Interviewer: Which surface does this binder cover? The target is a DUF2267 domain-containing protein from Streptomyces: MIISFTQDDGTVERLSTDDLSAREAAAIEEALGDVQWTRVEALLQLQDPTAMLATVWAFRRRTDPELVFGDFDVPGFKRRLKVRITREEIEDALTNLMVQALSTQAEDTQIDVLTPHLRKLADDPADVDAALDGLGKGHLANRRQVSGD

The starting design is a 94-residue minibinder: GKSLEELYKAFSNIANLIAIVYVDLKEDGKKMKEDEFEKKIDKLYEIADKLDEALKKIDEDDDEDGIDEFEKLQQEFEQIIDEFLKELAKVEKQ

Computed backbone of the complex, before any changes:
Amino acid sequence: MIISFTQDDGTVERLSTDDLSAREAAAIEEALGDVQWTRVEALLQLQDPTAMLATVWAFRRRTDPELVFGDFDVPGFKRRLKVRITREEIEDALTNLMVQALSTQAEDTQIDVLTPHLRKLADDPADVDAALDGLGKGHLANRRQVSGD
Amino acid sequence: GKSLEELYKAFSNIANLIAIVYVDLKEDGKKMKEDEFEKKIDKLYEIADKLDEALKKIDEDDDEDGIDEFEKLQQEFEQIIDEFLKELAKVEKQ
């Protein structure tokens, strides 16, 4: 997962949870009330503001080791903090959905309703179209593209 | 085949995908019956947990009832996904 963090100067920082050390992950777990890492990941996937804040805080401690979580805050978090999903996360989720959860009689349009939301959630919106093309259902998603006419 | 943990993770990952799409839908500000969407999401997570338990019964006991339970739960999971996508499509038409 990638946290998109709009800084005070308007620049957007991208913080990958894949770049966390085990000690940093443990600090995040402790900050959230001694939860397990799988719970931290679930909270991040749901855009939980405290989980996003704890993750940004862990990265900030790389340059400010004295920073206490209780003193760290992001005013305007709804516009400044967002969890984005990677290409691999999109591919895995769509594969699991199509293989395990869609009926073999599913209409071509059922997946198309997800595409606009997945593009907004993706770190790179092009990864959604690439994943759908790779699964053989991408032809349907491409035919329903409404942008750029 | 897939390990039991990998199968459980697959259904949990689908439920997480549906939930994150719902969070994005709420941010769009469209009118919707939030309780109905949230009940479906809660049910998806409940079924994912029951799928893990059914797989444990199959693995531990070679239990025919565990296989039937798994298939029934999978069909229920598919039905809830179908209903969610249909309701999402109605909201998108607003």

Designer: A mostly helical surface. The binder's first and third helices lie across target residues Ala93 to Ala101 and Gln110 to Leu121, with the first also reaching Gln45 to Gln47 and Lys82. All structures and outcomes here are computed, and no affinity is measured.

Interviewer: Is F11T tolerated without loss of affinity?

Designer: No, predicted affinity falls sharply. Phe11, in the first helix, packs against the target's Gln100, which threonine hardly reaches. The broad ring probably supplies cover that a short side chain cannot.

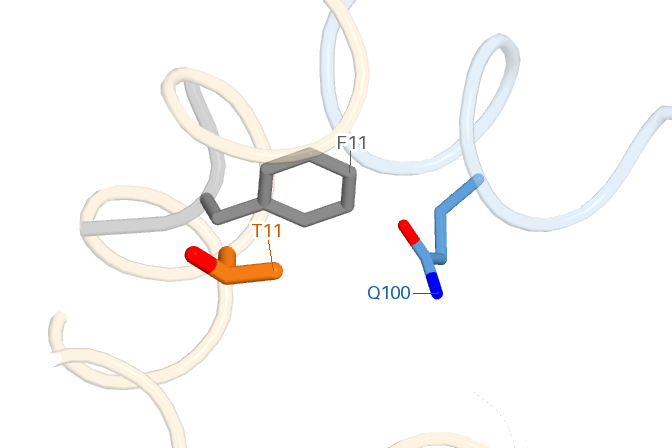
F11T beside Gln100, with the old side chain gray, the new one orange and target residues blue. These views use one predicted model apiece and draw its polar contacts as dashes; the description keeps to bonds found in a majority of the models.

Interviewer: How would you classify the effect of I14Q+E27D on binding?

Designer: Greatly decreased, by prediction, with no reliable placement of the binder. Ile14 rests on the target's Asn96 and Leu97, and Glu27 forms a salt bridge with its Lys82. Making the former polar or shortening the latter could each do harm.

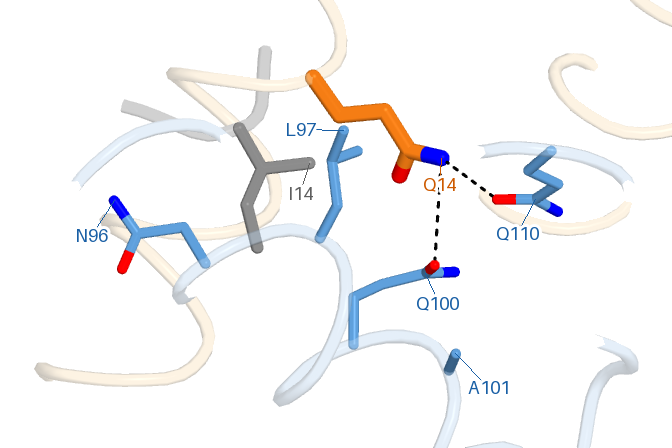
I14Q near the target's Asn96, Leu97 and Gln100.

Interviewer: Is E92F predicted to bind more strongly?

Designer: No, far more weakly, and its position becomes uncertain. Glu92, in the third helix, hydrogen-bonds to the target's His117. Phenylalanine cannot make that bond, and its bulk may also fit poorly.

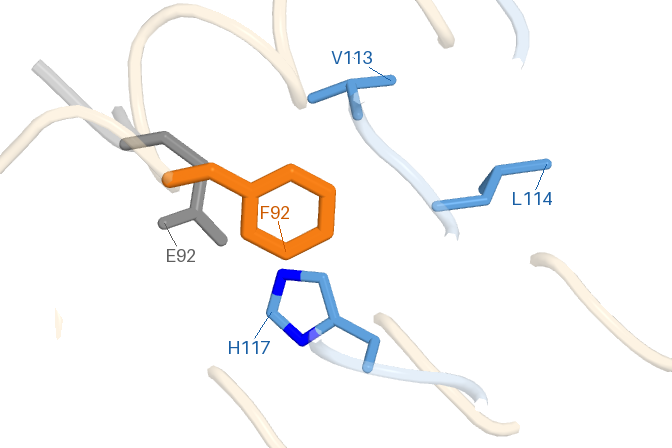
E92F, laid onto the earlier design's pose, near the target's Val113, Leu114 and His117.

Interviewer: Does affinity hold up with L25Y?

Designer: No, the modelled affinity drops. Tyrosine keeps Leu25's packing against the target's His117 and adds a hydrogen bond to it. But the binder's Glu92 loses its own bond there, and Leu17 and Asp24 lose packing. The new bond seems to displace existing contacts.

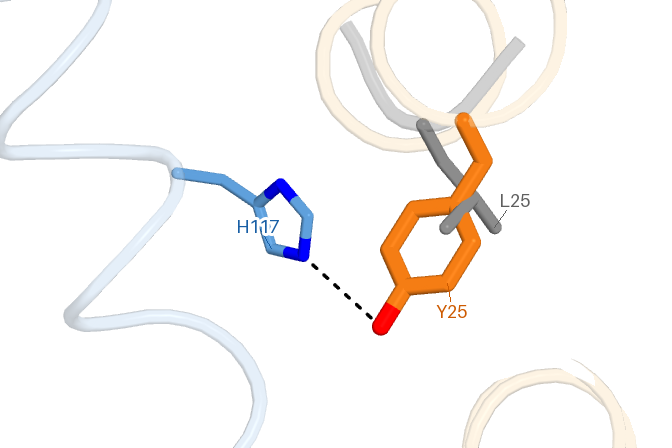
L25Y beside the target's His117.

Interviewer: Does I20V increase binding, decrease it or leave it unchanged?

Designer: Predicted binding is essentially unchanged. Ile20 touches the target's Gln45 and Leu121, while the smaller valine touches Leu46 and Leu121. Gains and losses elsewhere may balance. The starting design remains the incumbent, our best so far.

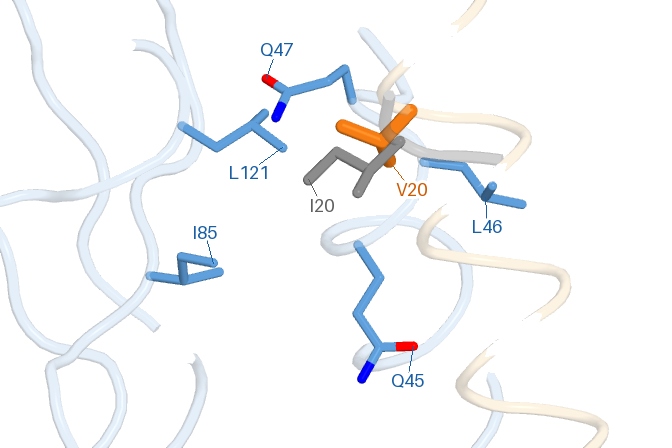
I20V near the target's Gln45, Leu46 and Leu121.

Interviewer: Should A10G+Q74Y bind more strongly?

Designer: No, it is expected to bind much more weakly, with no convincing docked arrangement. Ala10 packs on the target's Asn96, and Gln74 hydrogen-bonds to its Gln100. Glycine may loosen the first helix, or tyrosine may crowd the third helix's contact. This variant cannot separate the two.

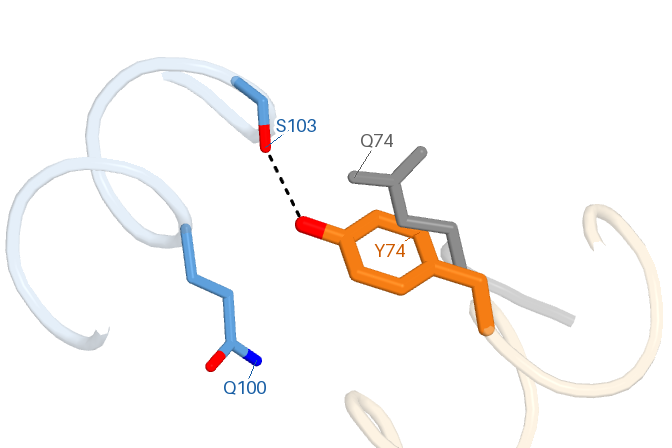
Q74Y near the target's Gln100 and Ser103.

Interviewer: Is D24N+E78Q tolerated?

Designer: Yes, and predicted affinity even improves, making this the incumbent. Both mutations replace an acid with an amide. Glu78 simply packs on the target's Ala101, whereas Gln78, able to donate as well as accept hydrogen bonds, engages Gln100, Thr104 and Gln110. Asn24 gives up aspartate's bond to the target's His117 and salt bridge with Lys120, but still touches Leu121. The whole binder shifts, so neither mutation gets sole credit.

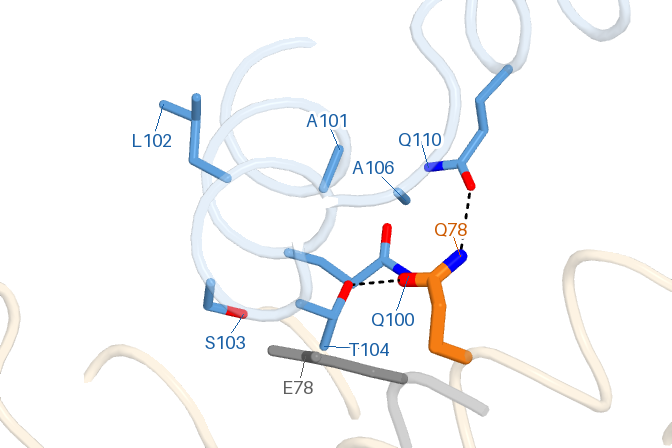
E78Q among the target's Gln100, Ala101, Thr104 and Gln110.

Interviewer: How do you classify D28N+Q78E?

Designer: Computed binding decreases. Neutralizing Asp28 removes its salt bridge with the target's Lys120. Restoring Glu78 keeps the bond to the target's Gln110 but loses those to Gln100 and Thr104. Either loss could explain the decline.

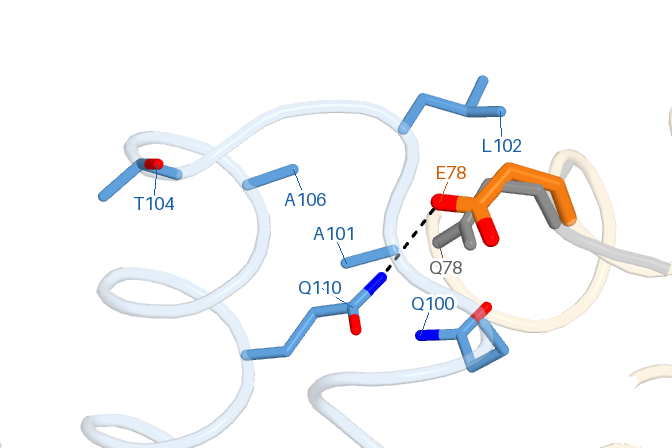
Q78E near the target's Gln100, Leu102, Thr104 and Gln110.

Interviewer: Is Q78R+L85M expected to bind more tightly?

Designer: No, it appears comparable. Arg78 trades glutamine's hydrogen bonds for one to the backbone of the target's Glu107, still packing on Thr104 and Ala106. Met85 covers the target's Gln110, Val113 and Leu114 just as leucine does. The incumbent stays.

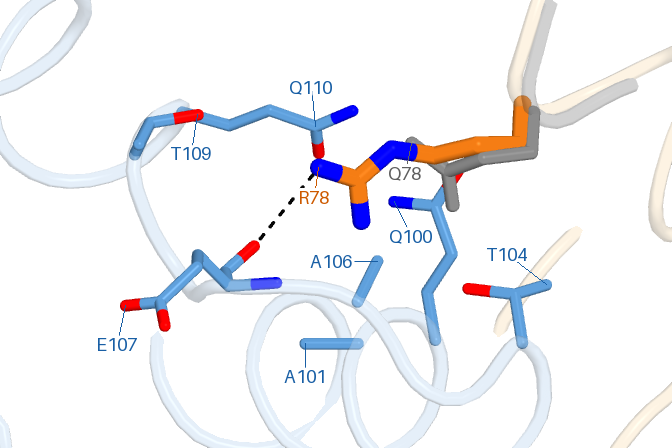
Q78R near the target's Thr104, Ala106 and Glu107.

Interviewer: Can the binder take I20Y without losing affinity?

Designer: Yes, with predicted affinity about the same. Tyrosine retains isoleucine's contacts, extends to the target's Val83 and Ile85, and hydrogen-bonds to the Val83 backbone. There seems to be room for a ring, but the added contacts bring no clear benefit, and it isn't kept.

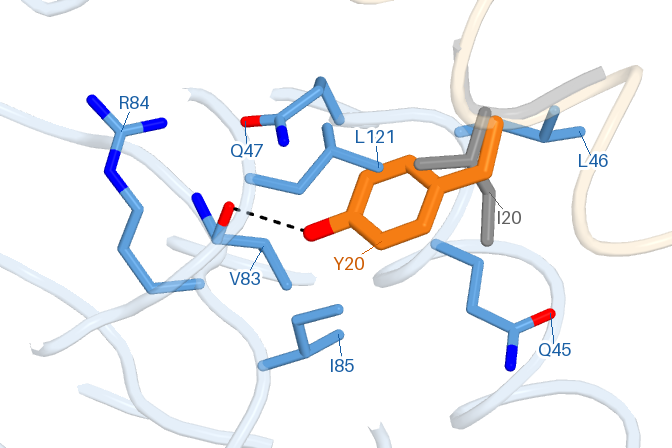
I20Y near the target's Gln45, Val83, Ile85 and Leu121.

Interviewer: Which way does Q74K+I81T move binding?

Designer: Up, in the prediction, and this becomes the incumbent. Gln74, which by now hydrogen-bonds to the target's Ser103, becomes a lysine that only grazes Ser103 and Thr104. Thr81 settles against the target's Gln110, which isoleucine scarcely touches, and the binder's Asp82 bonds to Gln110 as Gln78 lets go. A smaller, polar residue at 81 may suit this amide-rich patch, but the contacts don't settle which mutation helps.

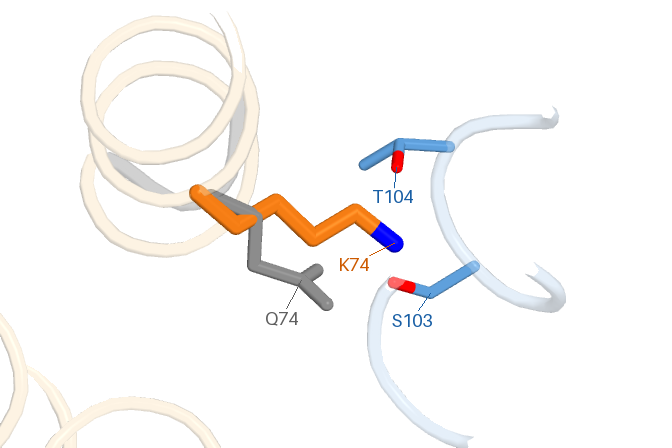
Q74K beside the target's Ser103 and Thr104.

Interviewer: Is I20S predicted to bind more strongly?

Designer: Yes, and it takes over as incumbent. Serine keeps the contact with the target's Gln45 but loses Leu121, while the binder's Thr81 gains a hydrogen bond to Gln100. A subtle resettling may be responsible. Size alone is no explanation, since smaller valine and larger tyrosine both make little difference on earlier designs.

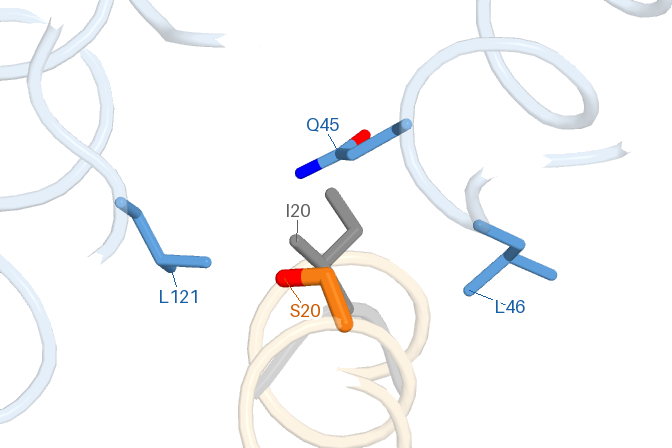
I20S near the target's Gln45, Leu46 and Leu121.

Interviewer: Is V23K tolerated?

Designer: Yes, with modelled affinity roughly level. Val23 packs on the target's Leu46 and Gln47, while lysine packs on Leu46 and bonds to its backbone. The binder's Gln78 and Thr81 lose their bonds to Gln100, perhaps offsetting that. The incumbent keeps valine.

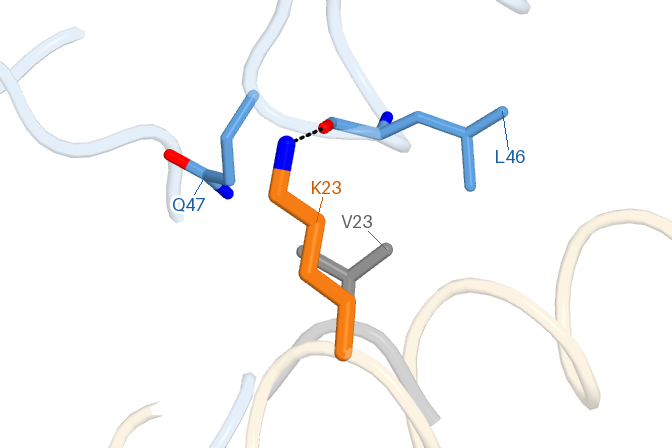
V23K beside the target's Leu46 and Gln47.

Interviewer: How would you class D52S+D82N?

Designer: As a predicted decrease. Position 52, in the second helix, has no lasting target contact either way, and Asn82 preserves aspartate's bond to the target's Gln110. The binder's Lys2, Leu7 and Ala10 lose packing while other contacts form, so the cause is unclear.

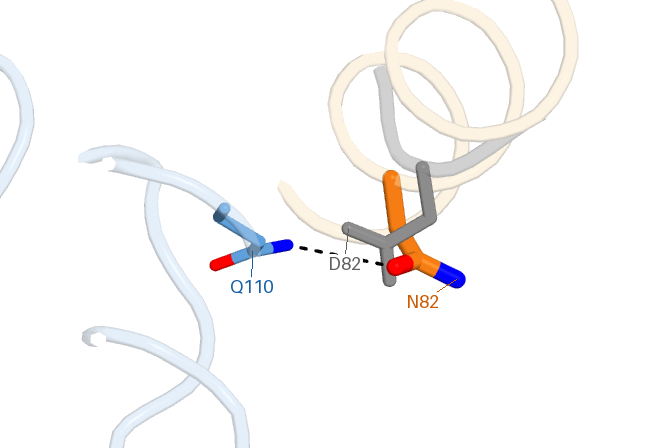
D82N beside the target's Gln110.

Interviewer: Would L17K bind more strongly?

Designer: No, it is predicted to bind far more weakly, without a dependable pose. Leu17, midway along the first helix, now packs on the target's Leu118. Burying a charge in this largely hydrophobic spot is probably costly.

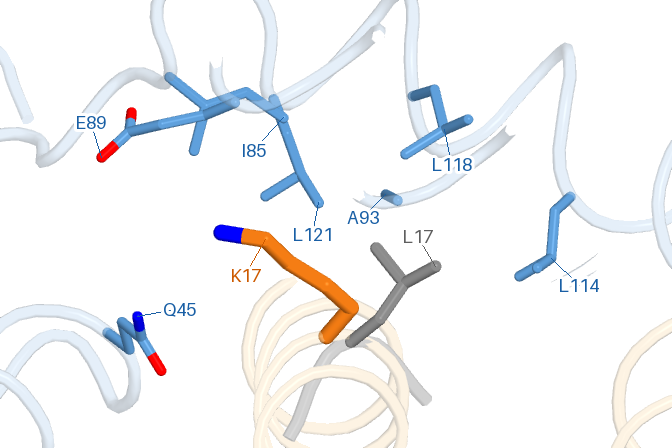
L17K near the target's Ala93, Leu114, Leu118 and Leu121.

Interviewer: Does D63S preserve affinity?

Designer: Yes, computed affinity is about unchanged. Neither side chain at this loop position makes steady contact with the target. The binder's Lys30 comes near the target's like-charged Lys120, with no evident penalty. The incumbent stands.

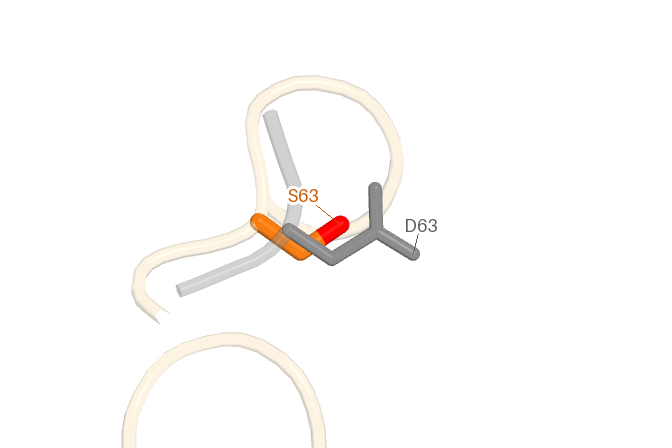
D63S, with no target residue close enough to be drawn.

Interviewer: Which design is best overall?

Designer: The one carrying I20S+D24N+Q74K+E78Q+I81T, predicted to bind far better than the start, with a confidently modelled interface: GKSLEELYKAFSNIANLIASVYVNLKEDGKKMKEDEFEKKIDKLYEIADKLDEALKKIDEDDDEDGIDEFEKLKQEFQQITDEFLKELAKVEKQ

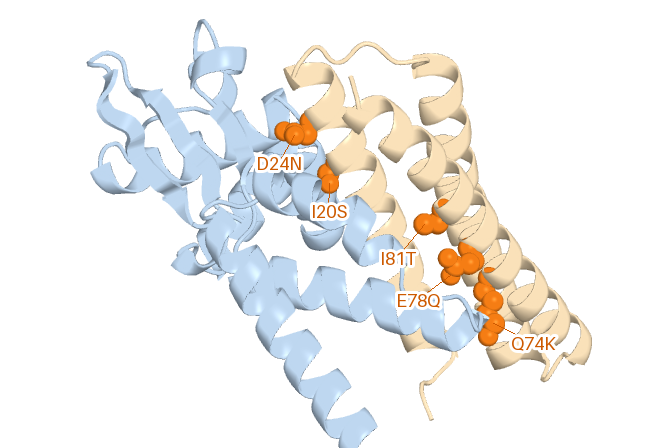
The final complex, with the target pale blue, the binder pale orange and side chains that differ from the start as orange spheres.

Interviewer: So what does this target want from a binder?

Designer: The predictions favor hydrophobic side chains along the first helix: Phe11 against the target's Gln100, Leu17 against Leu118 and, less certainly, Ile14 against Leu97. On the third helix, leucine or methionine at 85 covers Val113 and Leu114.

They also favor Glu92 bonding to the target's His117, and the neutral, polar Gln78 and Thr81 facing Gln100. The best design pairs Glu27 and Asp28 with the target's Lys82 and Lys120, and Asp82 with Gln110. It also carries Asn24 and Lys74, though none of these positions is varied alone. Position 20 is permissive, with serine preferred.

The predictions argue against a short residue at 11, lysine at 17, and aromatic replacements at 25 or 92 beside His117. An added hydrogen bond is no guarantee of improvement, so judge each mutation by what happens across the whole interface.